This target is the putative HTH-type transcriptional regulator YtcD from Bacteria, or possibly one domain of it. Proteins with helix-turn-helix (HTH) folds typically use them to bind DNA.

The site is built mostly from helices. One stretch supplies Thr16, Phe19, Glu20, Val23 and Gly24. Another runs from Ile96 to Ala111 and offers greasy Val100, Leu103 and Phe107 beside acidic Glu106, Asp108 and Glu110. Loop residues Phe4, Ala5, Cys25, Lys26, Thr112 and Pro113 fill in the edges. So the surface mixes oily patches with negative charge, and a binder has to answer both.

The binder is a 94-residue minibinder that meets this site mainly through its first two helices, with a smaller contribution from the third. Everything here, structures and outcomes alike, is computed by a model rather than measured in a lab. Each variant is made from the current lead, meaning the best design so far.

Target sequence: MVRFAVSNENSHPSVTEIFEQCVGCKWTLHVLSQIRQGVKRPGQLERTADGLTTKVLNERLVKLVRFGITEKNSFPEVPPRVEYSLTPFGLRFVEILDQVSQLQEEFDREATPTN

Starting binder sequence: NSPDERIVEVMIRRVEKIKNPIDALVILMRLFRMKRKLEEEEETEINKKIKKQIKKIIKTVKKLLKNGVDSKKLKKELIKQLKKLLKLLRKKSQ

Here is the predicted structure of the unmutated complex.
């Protein structure tokens, strides 16, 4: 059972808690979307949106790794190259986000005045 | 009525139609977005009341997700809480 694997990294929040953090914090969904599209390096991610600061980006990346949605890969270069990519769990999680987004479009259409 | 009022009216209609966790997650996502928008606004007394009500509704949606999305008791409570939020939003619009 996952609950019995208590370790340094055994801060395994529920899927609901992960969802809350992804949709409740500014920039998290944007960052995740960019990684999904192949934008892997922090410097590249930072330039994908005006107002996305280095500090905020790093905070979001740490959370996505902690949640097991993305993984951080460090390559021995000078300076070191760091890349982020989706984990197998992360791929399944974004499928849930896609379904929520599709239903949200129905929601938004229903909330739009029709005159 | 305001965009936020229309969004809450849709939420109320959709509570009775919740059949799976995705239905509840859409409501939860809209509530988080409303809360974040309010945190960026000036902290007025009405905004404080709205944020408190949103937090209460979020707790109920989380219980619904944890205990099963078919709970009629939690759905009735959720509708009651959403109607209170709607009244607060209408008051803010005045």

Problem: Position 30 of the binder lies on helix 2. What does Arg30Ile do, trading a long, charged side chain for a compact, greasy one?

Solution: The swap is predicted to be advantageous, and it is carried forward. Arg30 rests against the target's Gln104 and Phe107 and forms a salt bridge with Asp108. Ile30 gives up that bridge and keeps its contact with Phe107. A likely reason is that a greasy side chain suits the aromatic Phe107 well enough to outweigh the lost charge pair.

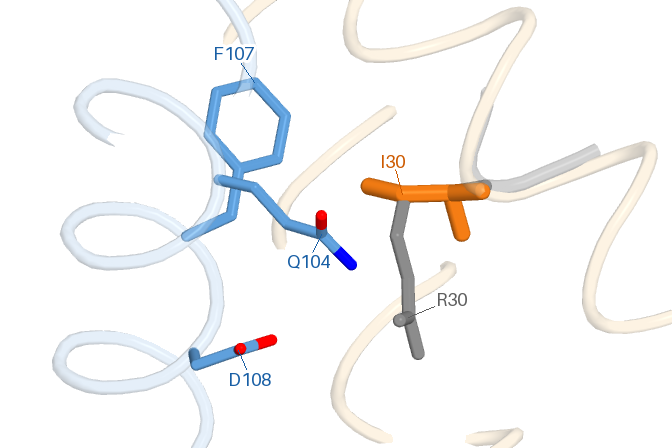
Close-up of Arg30Ile, with the old side chain in gray, the new one in orange and the target's Gln104, Phe107 and Asp108 in blue. The close-ups each come from a single predicted structure, whose polar contacts are dashed; some don't hold up in repeat predictions, and the text doesn't count them.

Problem: Three swaps now arrive together: Pro3Phe on helix 1, with Phe32Leu and Arg33Lys on helix 2. Does the set help?

Solution: By the model, this variant is far more likely to bind, and all three swaps join the current lead. Pro3 has no lasting contact with the target, whereas Phe3 lies against Asp108 and Ala111. Leu32 keeps Phe32's contacts with Glu20 and Val23 but loses Gly24. Lys33 makes a hydrogen bond to Gln104, which Arg33 only grazes. The new contacts at positions 3 and 33 may both contribute, but the swaps came as a set, so the gain can't be assigned to any one of them.

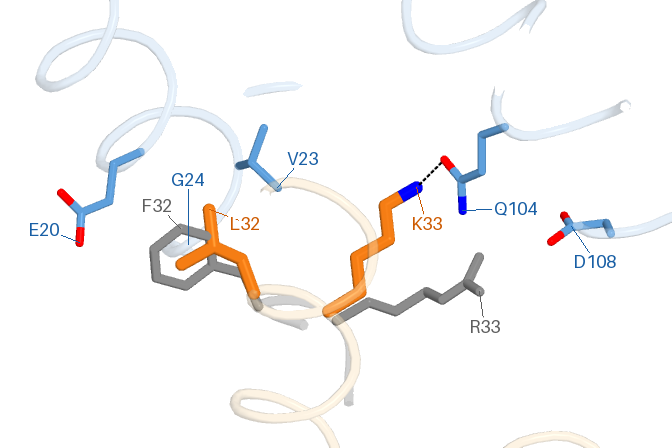
Close-up of Phe32Leu and Arg33Lys, with the target's Glu20, Val23, Gly24, Gln104 and Asp108.

Problem: Ile22 sits near the start of helix 2. Does it matter if the same greasy bulk is branched differently, as in Ile22Leu?

Solution: The swap is predicted to be tolerated, with binding about level with the current lead, which stays as it is. Ile22 touches the target's Gln99 and Val100, while Leu22 holds on to Gln99 alone. The two side chains are equally greasy and the same size, which probably explains why so little changes.

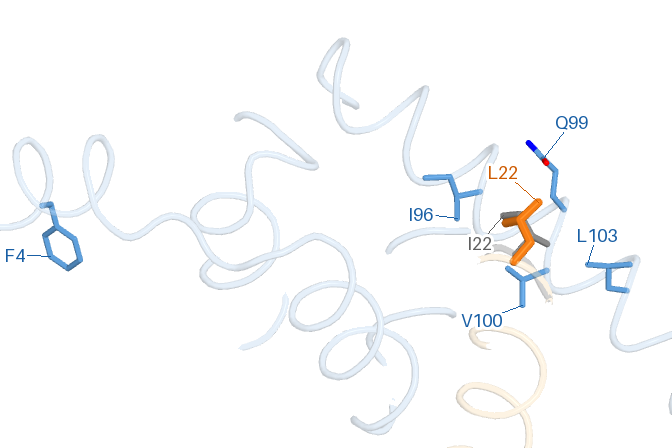
Close-up of Ile22Leu, with the target's Phe4, Ile96, Gln99, Val100 and Leu103.

Problem: What follows from Phe3Leu/Ile30Gln/Arg36Ser, which alters one residue on helix 1 and two on helix 2?

Solution: The modelled interaction gets weaker, so the current lead is kept. Leu3 only brushes Ala111 and loses Asp108. Gln30 swaps contact with Gln104 for a hydrogen bond to Asp108, while still touching Phe107. Arg36 had reached the backbone of the target's Val23 with a hydrogen bond and rested on Lys26; Ser36 does neither, presumably because it is too short. Any of the three could be to blame.

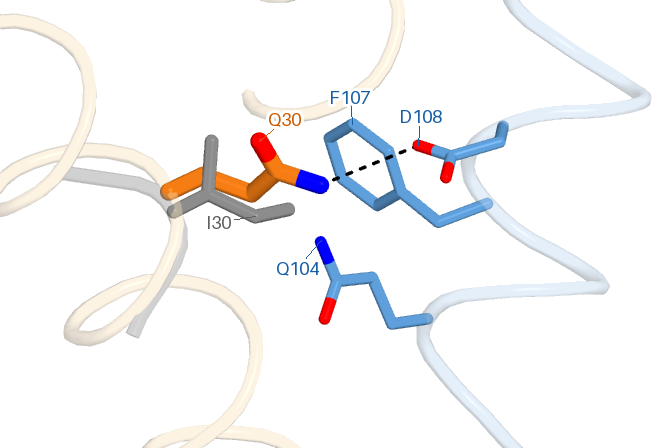
Close-up of Ile30Gln, with the target's Gln104, Phe107 and Asp108.

Problem: Ile7Arg/Arg13Leu/Ile22Val adds a positive charge on helix 1, removes another from the same helix, and trims a side chain on helix 2. Is that a fair trade?

Solution: This variant is less likely to bind, by the model, and it is set aside. Arg7 gains a salt bridge with Asp108 and stays on Phe107, but loses Ala111. Leu13 can't replace Arg13's salt bridge with Glu110, and Val22 makes only fleeting contacts. The binder's Arg14, itself unchanged, also loses its salt bridge with Glu106. One new charge pair may simply not cover several losses, though the swaps can't be separated.

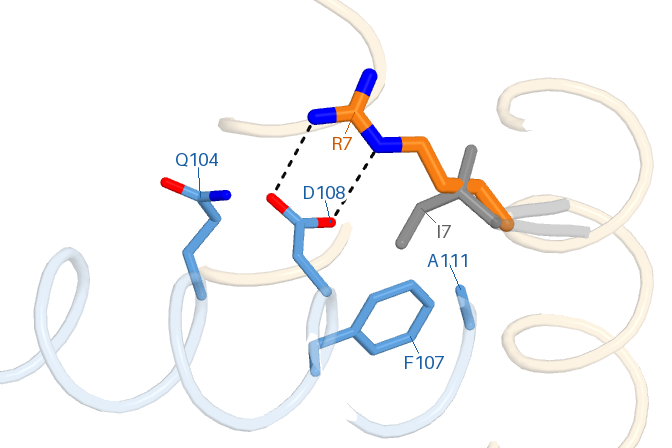
Close-up of Ile7Arg, with the target's Gln104, Phe107, Asp108 and Ala111.

Problem: Arg6 lies near the beginning of helix 1. Can a small greasy residue stand in for it, as in Arg6Val?

Solution: The swap is predicted to be damaging, and the current lead is unchanged. Arg6 forms a hydrogen bond to the backbone of the target's Ala111 and lies along Ala111 and Pro113. Val6 touches only Ala111. Being short and nonpolar, valine can offer neither the reach nor the hydrogen bond, and this swap was made alone, so the loss belongs to position 6.

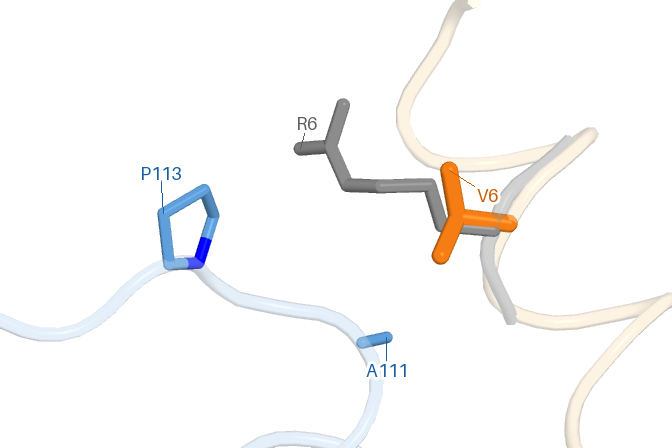
Close-up of Arg6Val, with the target's Ala111 and Pro113.

Problem: Leu65 is on helix 3, at the edge of the interface. Would a charged, polar residue do better there, as in Leu65Asp?

Solution: The modelled interaction gets weaker, and the swap is not kept. Leu65 just grazes the target's Ala5 and Thr16. Asp65 gains a hydrogen bond to Thr16, yet the binder's neighboring Lys62 loses some of its contact with Glu20. A negative charge is probably a poor fit this close to Glu20, and one hydrogen bond doesn't make up for it.

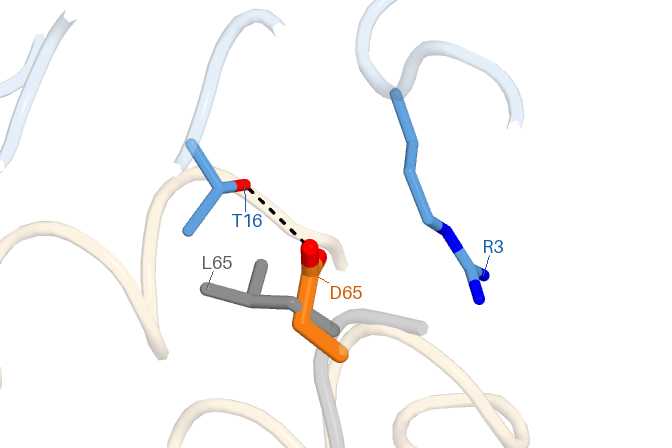
Close-up of Leu65Asp, with the target's Arg3 and Thr16.

Problem: Arg14Val/Met29Arg/Lys62Arg touches all three helices, removing a charge from helix 1, adding one to helix 2 and exchanging one positive residue for another on helix 3. How does the balance fall?

Solution: It falls the wrong way: the variant is predicted to be damaging, and the current lead stands. Val14 still meets Phe107 but gives up Arg14's salt bridges with Glu106 and Glu110. Arg29 loses Val100 and gains a hydrogen bond to Gln104. Arg62 keeps the salt bridge with Glu20. Lost charge pairing at position 14 is a plausible cause, as is a charged residue in Met29's greasy setting, but the set doesn't tell them apart.

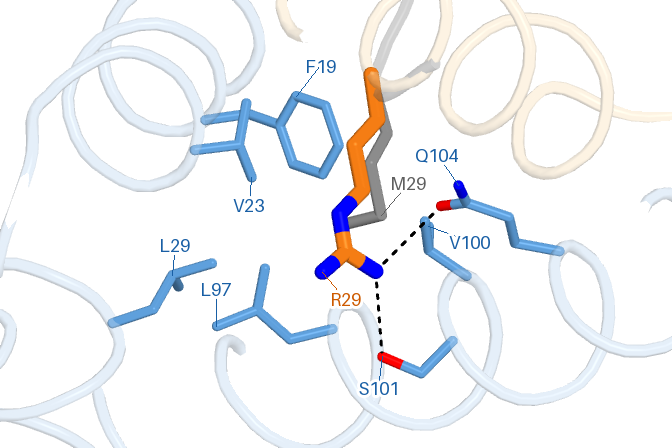
Close-up of Met29Arg, with the target's Phe19, Val23, Leu29, Leu97, Val100, Ser101 and Gln104.

Problem: Phe3, now part of the lead, is large and greasy. Is Phe3His, a smaller and more polar ring, an acceptable replacement?

Solution: It is tolerated, according to the prediction, with no real change in binding, so the lead keeps Phe3. Phe3 lies on the target's Asp108 and Ala111, and His3 meets the same two residues more lightly. Both side chains are aromatic, which may be enough at this position.

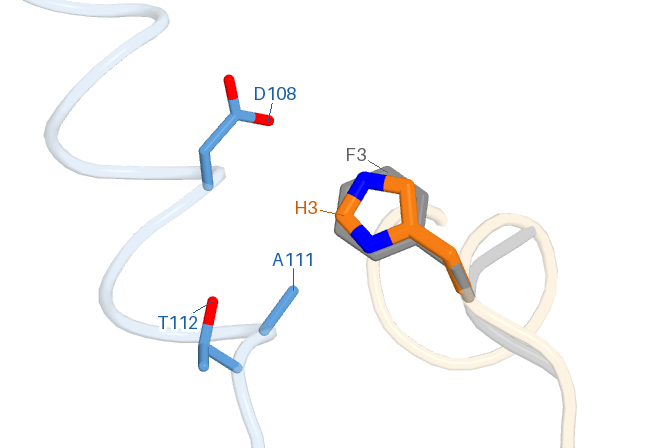
Close-up of Phe3His, with the target's Asp108, Ala111 and Thr112.

Problem: Ile58 is on helix 3. What happens with Ile58His, which puts a polar ring in place of a greasy side chain?

Solution: By the model, this variant is less likely to bind, and it goes no further. Ile58 has only a passing contact with Glu20, and His58 has no lasting one. Meanwhile the binder's Leu65 gains contact with Thr16. So slight a change at the interface doesn't really explain the result.

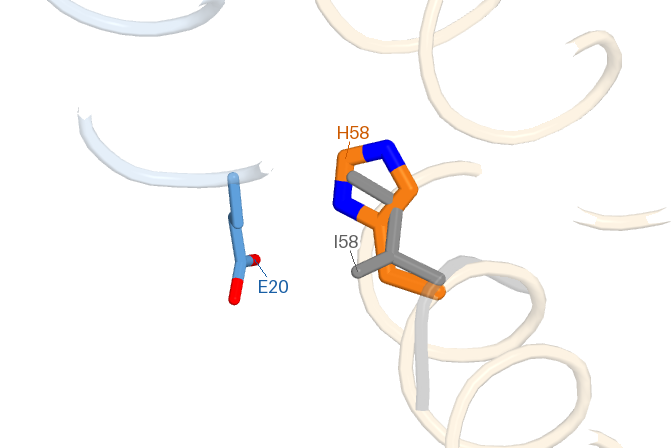
Close-up of Ile58His, with the target's Glu20.

Problem: Leu25Ile/Arg36Ala/Leu65Phe reshapes one greasy residue on helix 2, strips a charged one from the same helix and enlarges a third on helix 3. Can the interface absorb all that?

Solution: The modelled interaction gets much weaker, and the current lead remains. Ile25 loses Phe4 while keeping Phe19 and Val100. Ala36 drops the hydrogen bond to Val23's backbone and the contact with Lys26. Phe65 gains firm contact with Val15 and Thr16, so more contact in one place doesn't rescue the whole. Alanine is too short to replace arginine's reach, but the share owed to each swap is unknown.

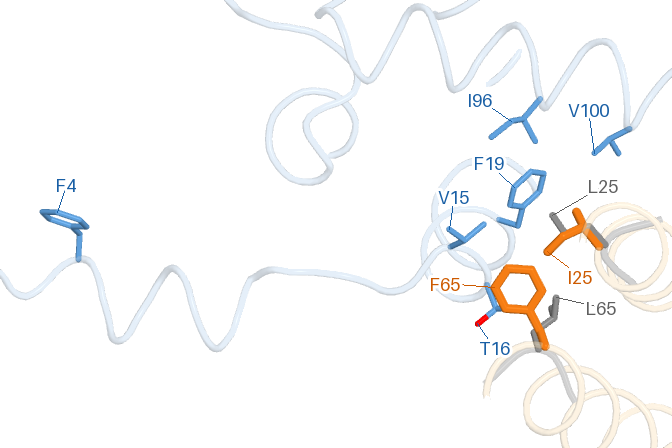
Close-up of Leu25Ile and Leu65Phe, with the target's Phe4, Val15, Thr16, Phe19, Ile96 and Val100.

Problem: Lys62 is a positive residue on helix 3. What if its charge is reversed, with Lys62Glu?

Solution: The swap is predicted to be severely damaging, and it is rejected. Lys62 lies against the target's Glu20 and forms a salt bridge with it. Glu62 touches Thr16 instead and leaves two negative charges close together. Repulsion in place of attraction is the likely reason, and since nothing else was swapped, the effect traces to this position.

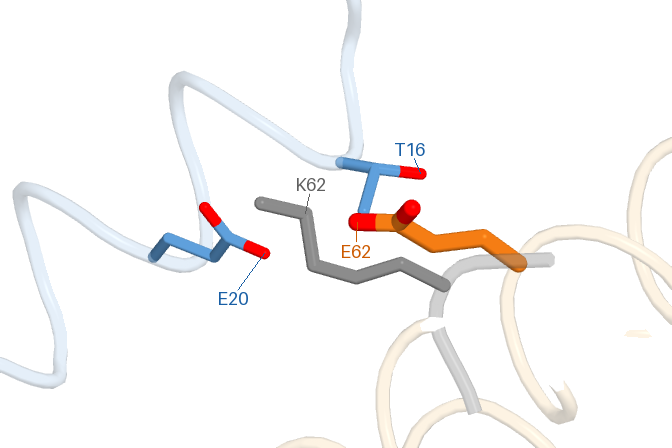
Close-up of Lys62Glu, with the target's Thr16 and Glu20.

Problem: Leu32Phe/Lys62Pro/Lys66Arg returns position 32 to its starting residue and alters two positions on helix 3. Does the larger ring help in this company?

Solution: No; this variant is far less likely to bind, by the model, and the lead is unchanged. Phe32 regains Gly24 but loses Glu20. Pro62 touches Thr16 and Glu20 without the salt bridge, and Arg66 picks up Val6. Proline carries no charge and tends to disrupt helices, so Lys62Pro is a reasonable suspect, though not an isolated one.

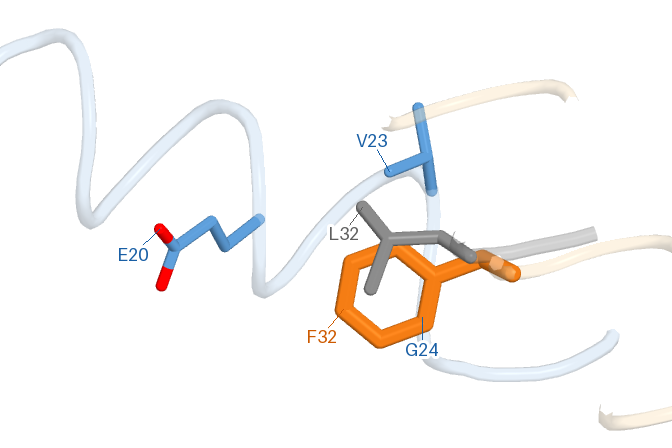
Close-up of Leu32Phe, with the target's Glu20, Val23 and Gly24.

Problem: Phe3Tyr/Val10Ile/Met29Pro makes two mild changes on helix 1 and places a proline within helix 2. What is the net effect?

Solution: The variant is predicted to be damaging and is dropped. Tyr3 keeps Ala111 and gains a hydrogen bond to Asp108, and Ile10 preserves all of Val10's contacts. Pro29 loses Val100, and elsewhere on helix 2 Leu25 loses Val100, Leu32 loses Glu20 and Lys33 loses its hydrogen bond to Gln104. Those scattered losses would fit a helix disturbed by proline, but the combination leaves that unproven.

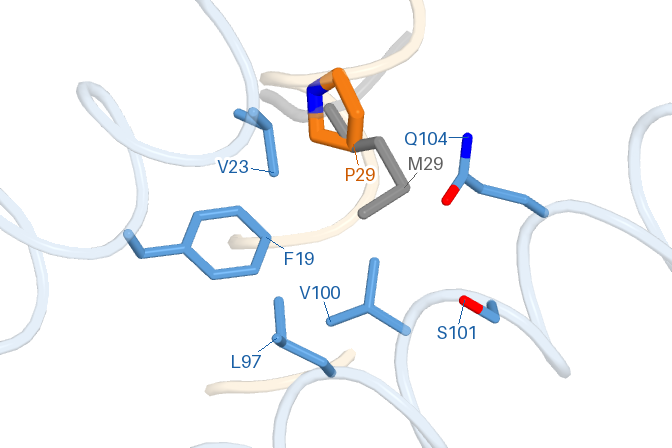
Close-up of Met29Pro, with the target's Phe19, Val23, Leu97, Val100, Ser101 and Gln104.

Problem: Val10Ile now appears by itself. Does one extra carbon on helix 1 make a difference?

Solution: Hardly any: the swap is predicted to be tolerated, and the lead keeps Val10. Both residues touch the target's Phe107, Glu110 and Ala111. The binder's Val26 loses contact with Gln104, with little apparent cost. Two greasy side chains of similar size seem interchangeable here.

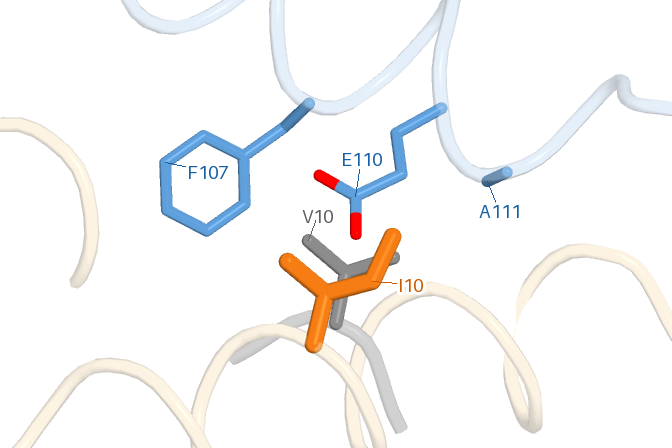
Close-up of Val10Ile, with the target's Phe107, Glu110 and Ala111.

Problem: Phe3Leu/Pro21Val/Leu32Tyr changes one residue on helix 1 and two on helix 2. Can a tyrosine at position 32 carry the set?

Solution: The modelled interaction gets weaker, so the current lead holds. Tyr32 does gain a hydrogen bond to Glu20 and contact with Gly24. But Leu3 has no lasting contact, Val21 loses Pro21's hold on Phe4, and the binder's Ile7 lets go of Phe107 and Ala111. The losses around helix 1 may outweigh the gain, though no single swap can be blamed.

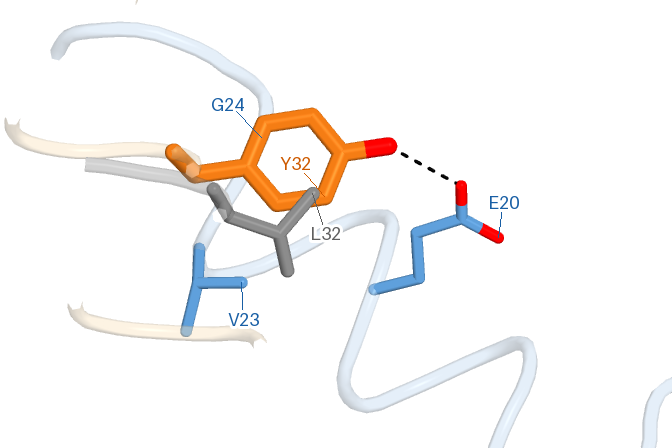
Close-up of Leu32Tyr, with the target's Glu20, Val23 and Gly24.

The overall best is therefore the starting design plus Pro3Phe, Arg30Ile, Phe32Leu and Arg33Lys, and it is predicted to bind far better than the start.

Final binder sequence: NSFDERIVEVMIRRVEKIKNPIDALVILMILLKMKRKLEEEEETEINKKIKKQIKKIIKTVKKLLKNGVDSKKLKKELIKQLKKLLKLLRKKSQ

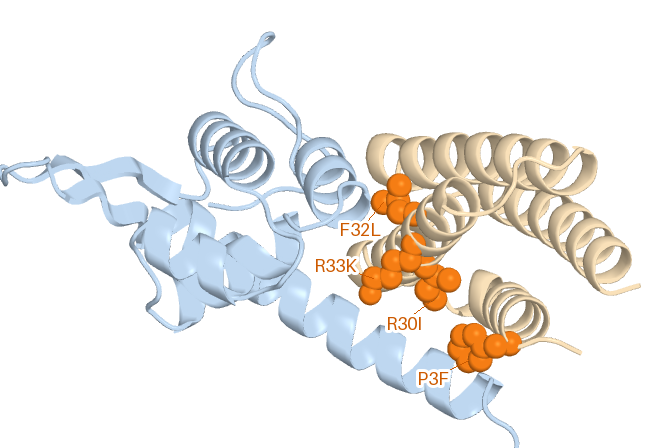
The whole final complex, with the target in pale blue, the binder in pale orange and the side chains that differ from the start as orange spheres.

What does this target want from a binder? The predictions favor a greasy core flanked by well-placed positive charge. On helix 2, Ile22, Leu25, Val26, Met29 and Ile30 cover Phe19, Val100 and Phe107. Position 22 accepts leucine, and position 30 prefers isoleucine to arginine even at the cost of a salt bridge. On helix 1, position 10 takes valine or isoleucine, and position 3 accepts phenylalanine or histidine; leucine there appears only in weaker combinations.

Positive residues matter where they meet acidic groups or backbone. Arg6 is supported by a swap made alone, as is a positive charge at position 62, facing Glu20. Arg13, Arg14 and Arg36 look useful too, but they were lost only alongside other changes.

The predictions advise against negative charge near Glu20, whether at position 62 or 65, and against histidine at position 58. Proline inside helices 2 or 3 looks risky, as does replacing Met29, though both cautions rest on combined swaps. Finally, a new hydrogen bond or salt bridge isn't a gain in itself: several variants acquire one and still come out weaker.